Sequence changes in an 80-residue minibinder against the iron-binding protein IscA

The target is the Fe-S cluster assembly iron-binding protein IscA from Romboutsia lituseburensis, and the binder is a minibinder of 80 residues.

Target sequence: MEILITQPAKAELDKLLKNSEHKYIRIVTKRESIFEKGRLDFTFDKKEDDDLLFKAEGYEIVINVKLAAQLQNLTISYGGLLSRDKFTVETDFGLFKY

Starting binder sequence: NFDPPEFAAMLKGASIAELTMILNDLLRQRTSTIRQLAAVRNGTDAAADKKQKILILETRLEIVNQAIAVTEAALREKSQ

Here is the predicted structure of the unmutated complex.
């Protein structure tokens, strides 16, 4: 699994990590309702026993093993004309959506 | 995240054609996962990295096999 973090995302992550009591970036799924496909997001958290640890570009990323099995590659990005002031977490493989 | 009963519920509204497309995609993913497992097992990664890759791929294979079984059951039900 490769994890890419864009330069705008690194700048924003560094700001958030300064104020976080947790150093790990946890990849999570998010679904607003049962009628929406699941999406990826992140939070700052501690590491749990059933997590896999990935070190990418100076960051420590934790992903539950069952979620990691439903991902192929991750990209964490920030901003853009349509995504102003937002992070986006994307992957190539998609069973997590269900 | 992947939950077989939830997946089965989502498939109830799908046509035979849609279920066949999903099944074919799952079968391709199973073949790719098996090939990746073989490549990792035969590769030169350090032991700890190899172990983590195998755990991910074995877990993926398990999830894909569950999804295949659910999709096949849905196809059988619509064929009756």
């Amino acid at each position: 699994m490769e994890i890419l973090i864009t330069q705008p995302a690194k700048a924003e992550l560094d700001k958030l990590l300064k104020n976080s009591e947790h150093k790990y970036i946890r990849i999570v799924t998010k679904r607003e309702s049962i009628f929406e496909k699941g999406r990826l997001d992140f939070t700052f958290d501690k590491k749990e026993d059933d997590d896999l640890l990935f070190k990418a570009e100076g960051y420590e990323i934790v992903i539950n093993v069952k979620l990691a099995a439903q991902l192929q590659n991750l990209t964490i990005s920030y901003g853009g004309l349509l995504s102003r002031d937002k992070f986006t977490v994307e992957t190539d493989f998609g069973l997590f959506k269900y | 995240n992947f939950d077989p009963p939830e997946f089965a519920a989502m498939l109830k509204g799908a046509s035979i054609a849609e279920l066949t497309m999903i099944l074919n995609d799952l079968l391709r993913q199973r073949t790719s996962t098996i090939r990746q497992l073989a490549a990792v097992r035969n590769g030169t990664d350090a032991a700890a990295d190899k172990k983590q890759k195998i755990l991910i791929l074995e877990t993926r294979l398990e999830i894909v096999n569950q999804a295949i079984a659910v999709t096949e059951a849905a196809l059988r039900e619509k064929s009756q």

No experiment has tested any of what follows; the structures and the outcomes alike are model-based predictions.

1. The first variant combines two changes to the starting design, asparagine 1 to serine in the N-terminal loop and methionine 10 to valine in helix 1. Predicted binding is essentially unchanged, and the starting design remains the working design. Asn1 has only light contacts, with the target's Thr29, Leu67, Gln70 and Phe96, and Ser1 keeps a similarly loose contact with Lys66 and Gln70. Met10 lies against the target's Tyr98, which the shorter Val10 only just reaches. Both original side chains may therefore contribute little that their smaller replacements lose, although the pair was tested together and small opposing effects could be hidden.

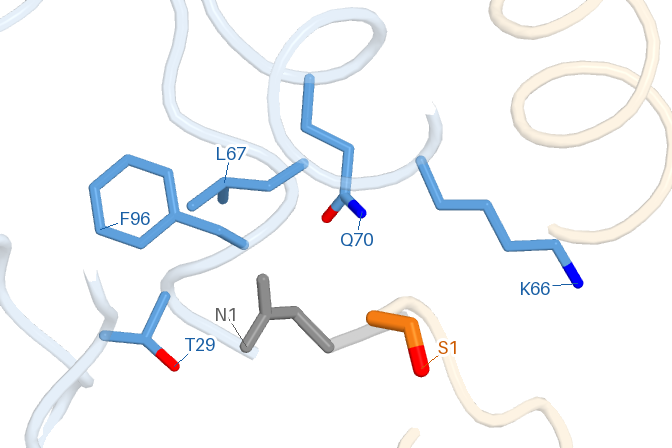
Close-up of asparagine 1 to serine, with the old side chain in gray, the new one in orange and the target's Thr29, Lys66, Leu67, Gln70 and Phe96 in blue. Throughout, dashed lines are the polar contacts of just the one model drawn; only those that persist from model to model count as bonds in the text.

2. The next variant carries glutamate 6 to leucine in helix 1 and isoleucine 56 to tyrosine in helix 3. It is superior by the score, and both changes enter the working design. Glu6 has only slight contact with the target's Arg31 and Tyr98, whereas Leu6 rests against Tyr98. Ile56 sits on the target's Leu52 and Phe54. Tyr56 keeps Leu52, adds Met1, Ala68 and Ala69, and its side chain hydrogen-bonds to the backbone of Leu71. Elsewhere, the binder's Phe2 now packs against the target's Gln70 and Leu95, and Gln52 gains a side-chain hydrogen bond to the backbone of Leu53. A plausible reading is that tyrosine suits this spot because it offers both a broad ring and a polar hydroxyl, but this variant alone cannot divide the gain between the two changes.

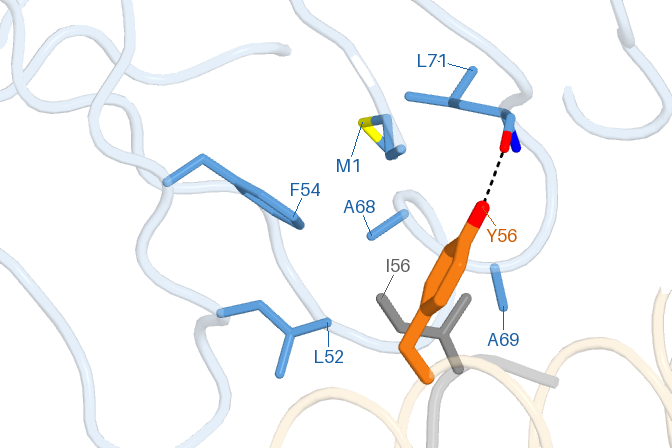
Close-up of isoleucine 56 to tyrosine, with the target's Met1, Leu52, Phe54, Ala68, Ala69 and Leu71.

3. Valine 64 to alanine, in helix 3, is predicted to diminish binding severely, and the working design stands. Val64 touches the target's Phe93 only lightly in the model. With Ala64 the binder can no longer be placed on the target with confidence, so there are no new contacts to interpret. The change removes apolar bulk, and the likely inference is that this bulk matters more than the light contact suggests.

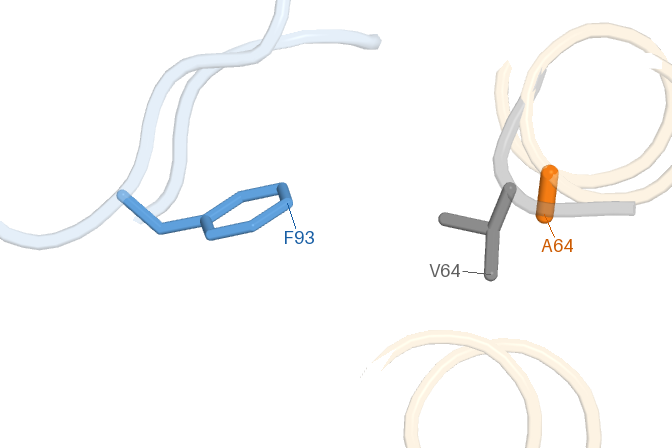
Close-up of valine 64 to alanine, with the target's Phe93.

4. Tyrosine 56 to isoleucine restores the original residue in helix 3 while leaving Leu6 in place. The modelled interface deteriorates, and Tyr56 is retained. Ile56 returns to Leu52 and Phe54 of the target, giving up Met1, Ala68, Ala69 and the hydrogen bond to the backbone of Leu71. Two contacts elsewhere go as well: that of the binder's Phe2 with Gln70, and the hydrogen bond from Gln52 to the backbone of Leu53. Because only residue 56 differs, this comparison isolates a predicted benefit of tyrosine there. Isoleucine is apolar but has no hydroxyl, which probably accounts for part of the loss.

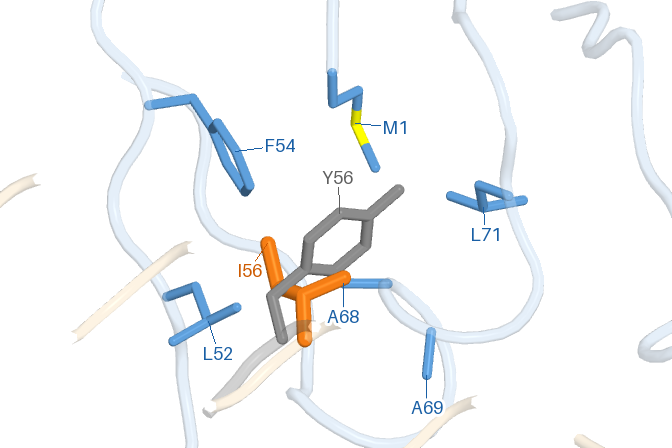
Close-up of tyrosine 56 to isoleucine, with the target's Met1, Leu52, Phe54, Ala68, Ala69 and Leu71.

5. With arginine 60 to lysine, one turn further along helix 3, predicted binding is reduced, and the variant is not carried forward. Arg60 lies along the target's Ala69 and its side chain hydrogen-bonds to the backbone of Leu71. Lys60 keeps the contact with Ala69 but not the hydrogen bond. Since the positive charge is preserved, charge alone does not seem to be enough; arginine's larger capacity for hydrogen bonding is the more likely advantage.

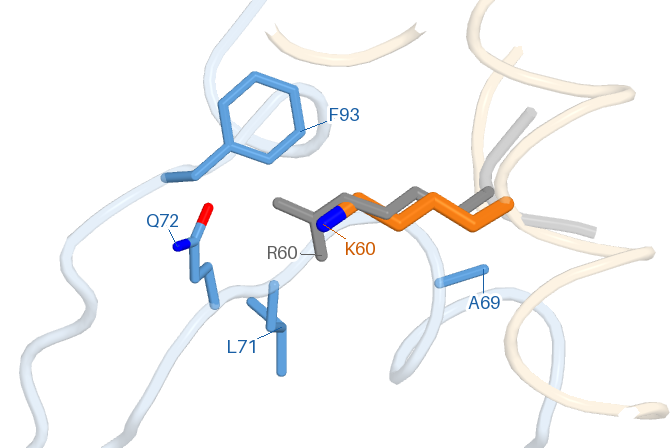
Close-up of arginine 60 to lysine, with the target's Ala69, Leu71, Gln72 and Phe93.

6. Here threonine 31 to glutamate in helix 2 is combined with tyrosine 56 to isoleucine in helix 3. The double variant is inferior by the score, and the working design is kept. Neither Thr31 nor Glu31 has a steady contact with the target. Ile56 retains only Leu52 from the set held by Tyr56. The binder's Thr59 gains contact with the target's Lys66, but Phe2 loses Gln70 and Leu95, and Gln52 loses its hydrogen bond to the backbone of Leu53. The change at residue 56 is already predicted to be harmful by itself, so it may explain the result; what Glu31 adds or subtracts cannot be determined here.

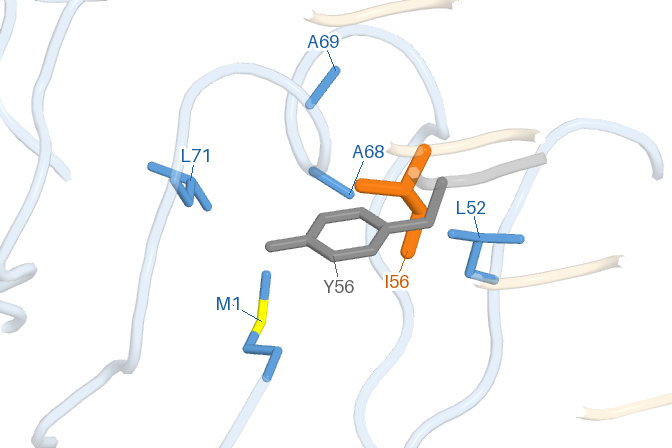
Close-up of tyrosine 56 to isoleucine in the double variant, with the target's Met1, Leu52, Ala68, Ala69 and Leu71.

7. Glutamine 52 to arginine, near the start of helix 3, makes the modelled interaction weaker, and Gln52 stays. Gln52 packs against the target's Leu52 and hydrogen-bonds through its side chain to the backbone of Leu53. Arg52 turns to other partners, hydrogen-bonding to the backbone of Asp49 and lying against Asp50, but it also comes close to Lys47, which carries the same charge. Contacts of Phe2 with Gln70, Gln29 with Phe93 and Tyr56 with Met1 disappear. The loss of glutamine's polar contact with Leu53, together with the unfavorable charge near Lys47, offers a reasonable explanation.

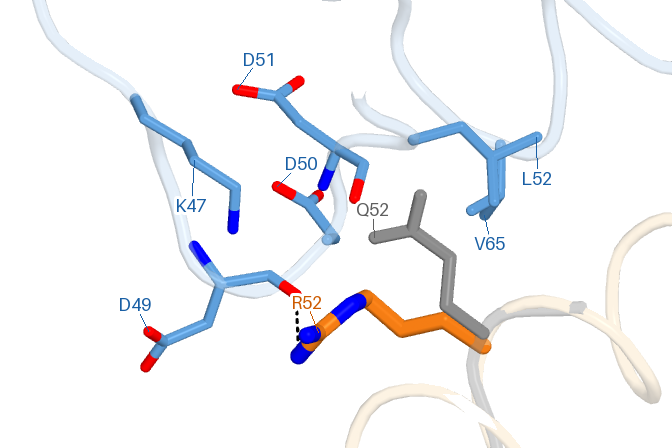
Close-up of glutamine 52 to arginine, with the earlier binder laid onto the new pose and the target's Lys47, Asp49, Asp50, Asp51, Leu52 and Val65.

8. Arginine 60 to glycine, in helix 3, is predicted to diminish binding, and the working design is unaltered. Where Arg60 reaches across Ala69 to the backbone of Leu71, Gly60 has no side chain and retains only a marginal contact with Ala69. This agrees with the lysine variant at the same position: both lack the hydrogen bond to Leu71, and its loss is a likely contributor to each result.

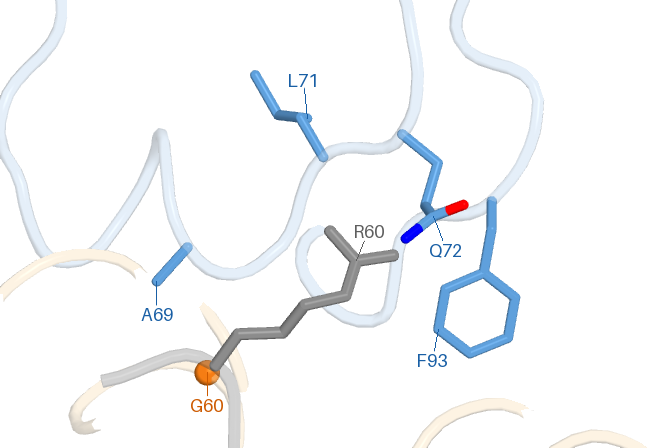
Close-up of arginine 60 to glycine, with the target's Ala69, Leu71, Gln72 and Phe93.

9. The change from alanine 67 to lysine, further along helix 3, causes a large drop in predicted binding and is rejected. Ala67 lies close to the target's Leu95 with only slight contact. The model finds no reliable placement for the Lys67 variant, so its contacts cannot be compared. A long, charged side chain is probably poorly accommodated where a small apolar one faces a leucine.

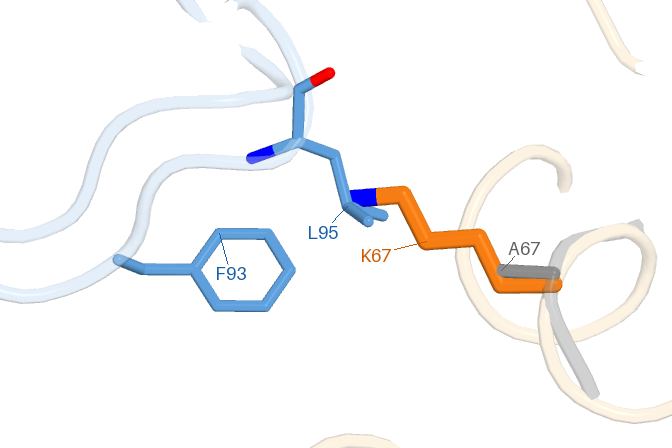
Close-up of alanine 67 to lysine, with the variant laid onto the earlier design's pose and the target's Phe93 and Leu95.

10. Isoleucine 63 to leucine, also in helix 3, is predicted to boost binding by a large margin, and Leu63 joins the working design. Ile63 packs against the target's Gln70, whereas Leu63 packs against Leu95. The two residues are equally large and equally apolar, so the difference presumably lies in side-chain shape, which here brings an apolar group onto an apolar partner. Changes also appear in helix 2 of the binder: Ile22 now meets Tyr98, and Asp25 forms a salt bridge with Lys97 and a hydrogen bond with Tyr98, while Gln29 loses Phe93.

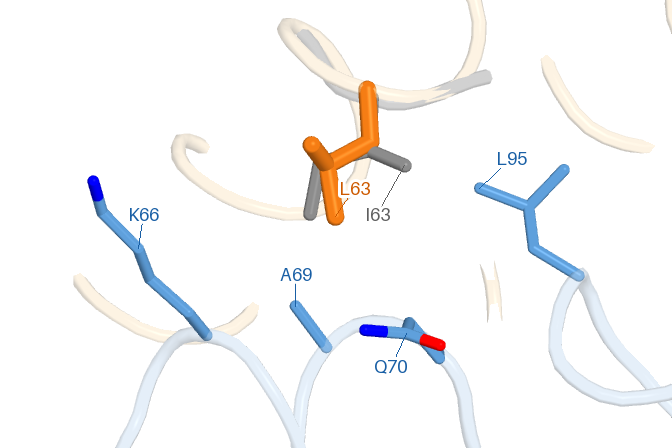
Close-up of isoleucine 63 to leucine, with the target's Lys66, Ala69, Gln70 and Leu95.

11. When tyrosine 56 is changed to phenylalanine, the modelled interface deteriorates sharply, and tyrosine is kept. Phe56 still covers Leu52, Ala68 and Ala69 of the target, but it loses Met1 and the hydrogen bond to the backbone of Leu71. Contacts of Phe2 with Leu95, Asp25 with Lys97 and Gln29 with Gly94 are lost too. As phenylalanine differs from tyrosine only by the missing hydroxyl, the aromatic ring by itself appears insufficient.

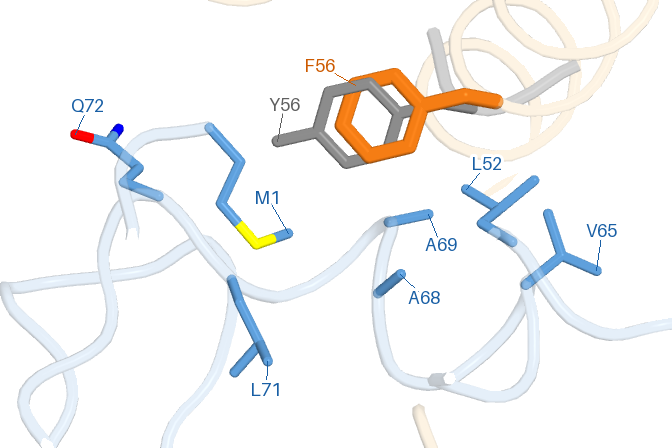
Close-up of tyrosine 56 to phenylalanine, with the target's Met1, Leu52, Val65, Ala68, Ala69, Leu71 and Gln72.

12. Valine 70 to methionine, in the later part of helix 3, gives a variant that is superior by the score, and Met70 is carried forward. Neither the old nor the new side chain makes a steady contact with the target, and no other contact is seen to change. The contacts therefore do not explain the improvement, and its cause remains open.

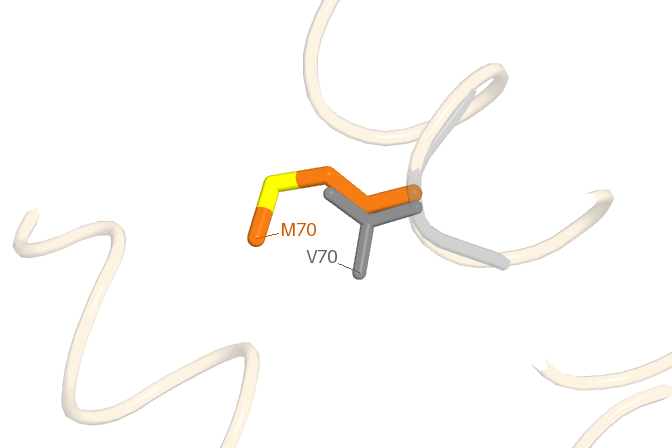
Close-up of valine 70 to methionine, where no target residue is near enough to be drawn.

13. Leucine 6 to glutamate returns helix 1 to its original residue at this position, within the current working design. Predicted binding is greatly reduced, and Leu6 is retained. Leu6 now has light contacts with the target's Arg31, Ile34, Phe35 and Glu36. Glu6 instead forms a salt bridge with Lys37, but contacts of Phe7 with Tyr98, Gln29 with Gly94 and Tyr56 with Met1 are lost. The new charge pair evidently does not compensate in the prediction, perhaps because an apolar side chain is better suited to the neighborhood of Ile34 and Phe35.

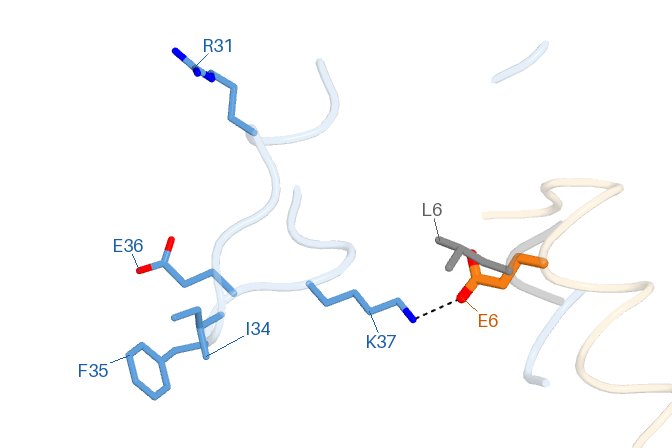
Close-up of leucine 6 to glutamate, with the target's Arg31, Ile34, Phe35, Glu36 and Lys37.

14. This variant pairs phenylalanine 2 to tyrosine in the N-terminal loop with glutamine 52 to histidine in helix 3. It is far inferior by the score, and neither change is adopted. Tyr2 preserves the hydrogen bond from its own backbone to the target's Gln70, still packs there, and adds Leu95. His52 touches Leu52, Leu53 and Phe54 but lacks glutamine's side-chain hydrogen bond to the backbone of Leu53. Arg60 also loses Gln72. The missing bond at residue 52 is a plausible cause, since the arginine variant lacks it too, yet the separate effect of Tyr2 is unknown.

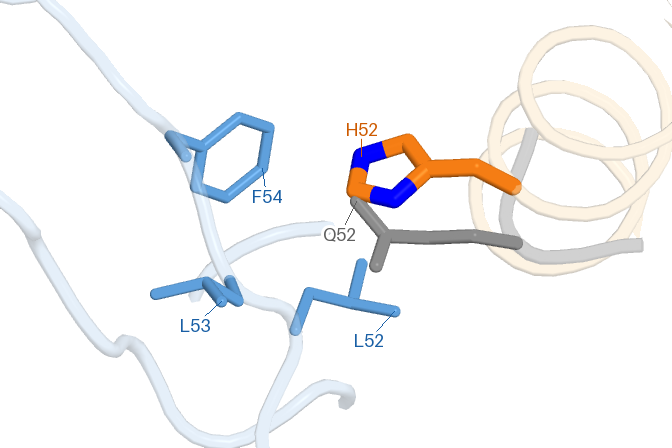
Close-up of glutamine 52 to histidine, with the target's Leu52, Leu53 and Phe54.

15. Leucine 26 to tyrosine, in helix 2, is predicted to diminish binding, and the working design persists. Leu26 packs against the target's Tyr98; Tyr26 moves to Leu95, packing there and hydrogen-bonding to its backbone. Other gains follow, namely Phe2 with Phe96, Thr59 with Lys66, and a salt bridge from Glu62 to Lys66. Against these stand the losses of Phe2 with Gln70, the Asp25 salt bridge with Lys97, and the hydrogen bond from Gln29 to the backbone of Gly94. The bulkier, more polar residue may disturb an arrangement that the smaller leucine permits.

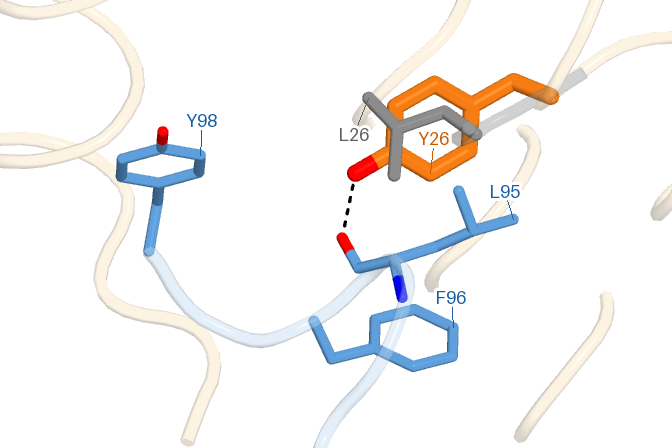
Close-up of leucine 26 to tyrosine, with the target's Leu95, Phe96 and Tyr98.

16. Leucine 55 to valine, in helix 3, leaves predicted binding about the same, and Leu55 is kept. Leu55 packs against the target's Val65, while the shorter Val55 makes only light contact with Val65 and Leu52. Some loss of apolar reach seems to be tolerated here.

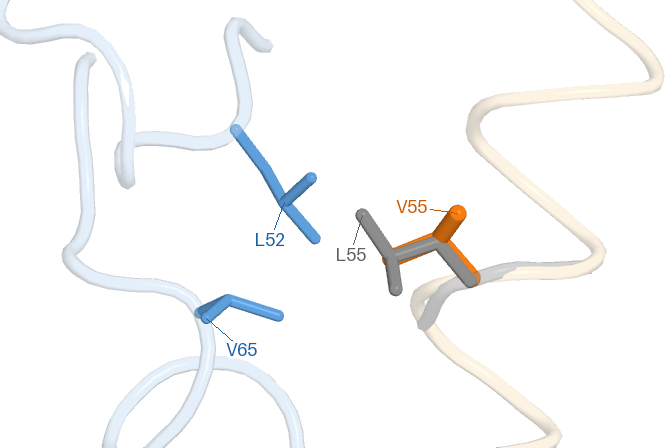
Close-up of leucine 55 to valine, with the target's Leu52 and Val65.

17. With tyrosine 56 to threonine, in helix 3, the modelled interaction becomes much weaker, and the working design again stands. Thr56 holds only Leu52, losing Met1, Ala68, Ala69 and the hydrogen bond to the backbone of Leu71; Arg60 loses Gln72 as well. Threonine has a hydroxyl but no ring, and is probably too small to replace tyrosine.

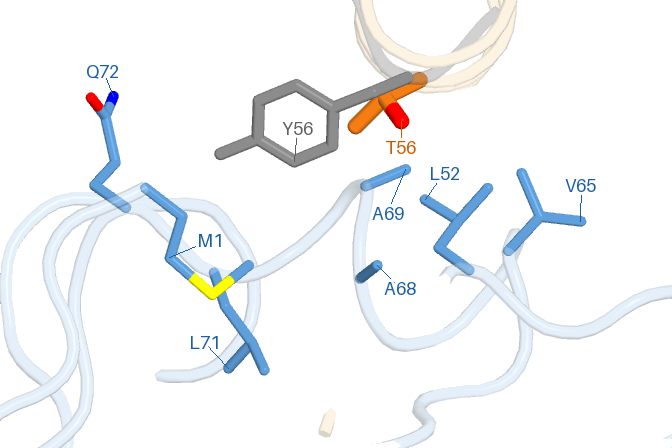
Close-up of tyrosine 56 to threonine, with the target's Met1, Leu52, Val65, Ala68, Ala69, Leu71 and Gln72.

The best design overall is the working design that contains Leu6, Tyr56, Leu63 and Met70. Its predicted binding is far better than that of the starting design, and its modelled interface is confident.

Final binder sequence: NFDPPLFAAMLKGASIAELTMILNDLLRQRTSTIRQLAAVRNGTDAAADKKQKILYLETRLELVNQAIAMTEAALREKSQ

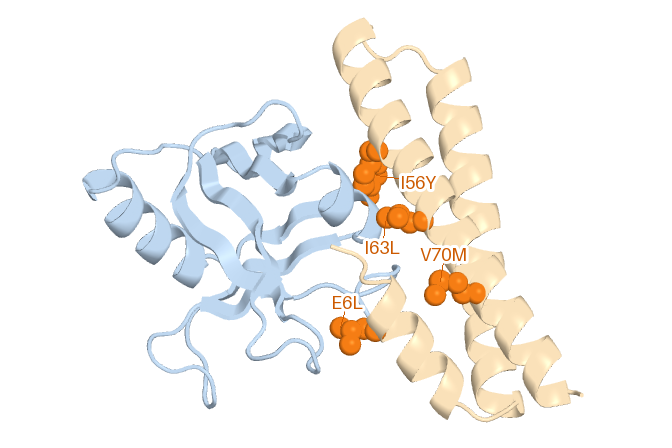
The whole final complex, with the target in pale blue, the binder in pale orange, and the side chains that differ from the start shown as orange spheres.

Taken together, the predictions favor a binder whose third helix carries much of the interface. At position 56 they favor tyrosine, which combines a ring over the target's Leu52, Ala68 and Ala69 with a hydrogen bond to the backbone of Leu71; isoleucine, phenylalanine and threonine each lack part of this and all score worse. Position 60 favors arginine, which reaches the same backbone, over lysine or glycine. Position 52 favors glutamine, with its polar link to the backbone of Leu53. Arginine is predicted to be worse there, and histidine is doubtful because it was tested only alongside a change at Phe2.

Around the target's Leu95 and Tyr98, the predictions favor fitted apolar side chains: leucine at positions 26 and 63, valine at 64, and a small residue such as alanine at 67. Trimming Val64 or placing a lysine at 67 is best avoided. Asp25 adds a modelled salt bridge to Lys97, though it was never varied itself. At position 6, leucine is preferred to glutamate, even though glutamate can pair with Lys37. Position 55 appears to tolerate valine, as positions 1 and 10 together tolerate smaller residues. Methionine at 70 is favored for reasons the contacts do not reveal. The broader lesson is that a new contact or charge pair is not in itself a predicted gain: it has to be weighed against the apolar packing and backbone hydrogen bonds it displaces.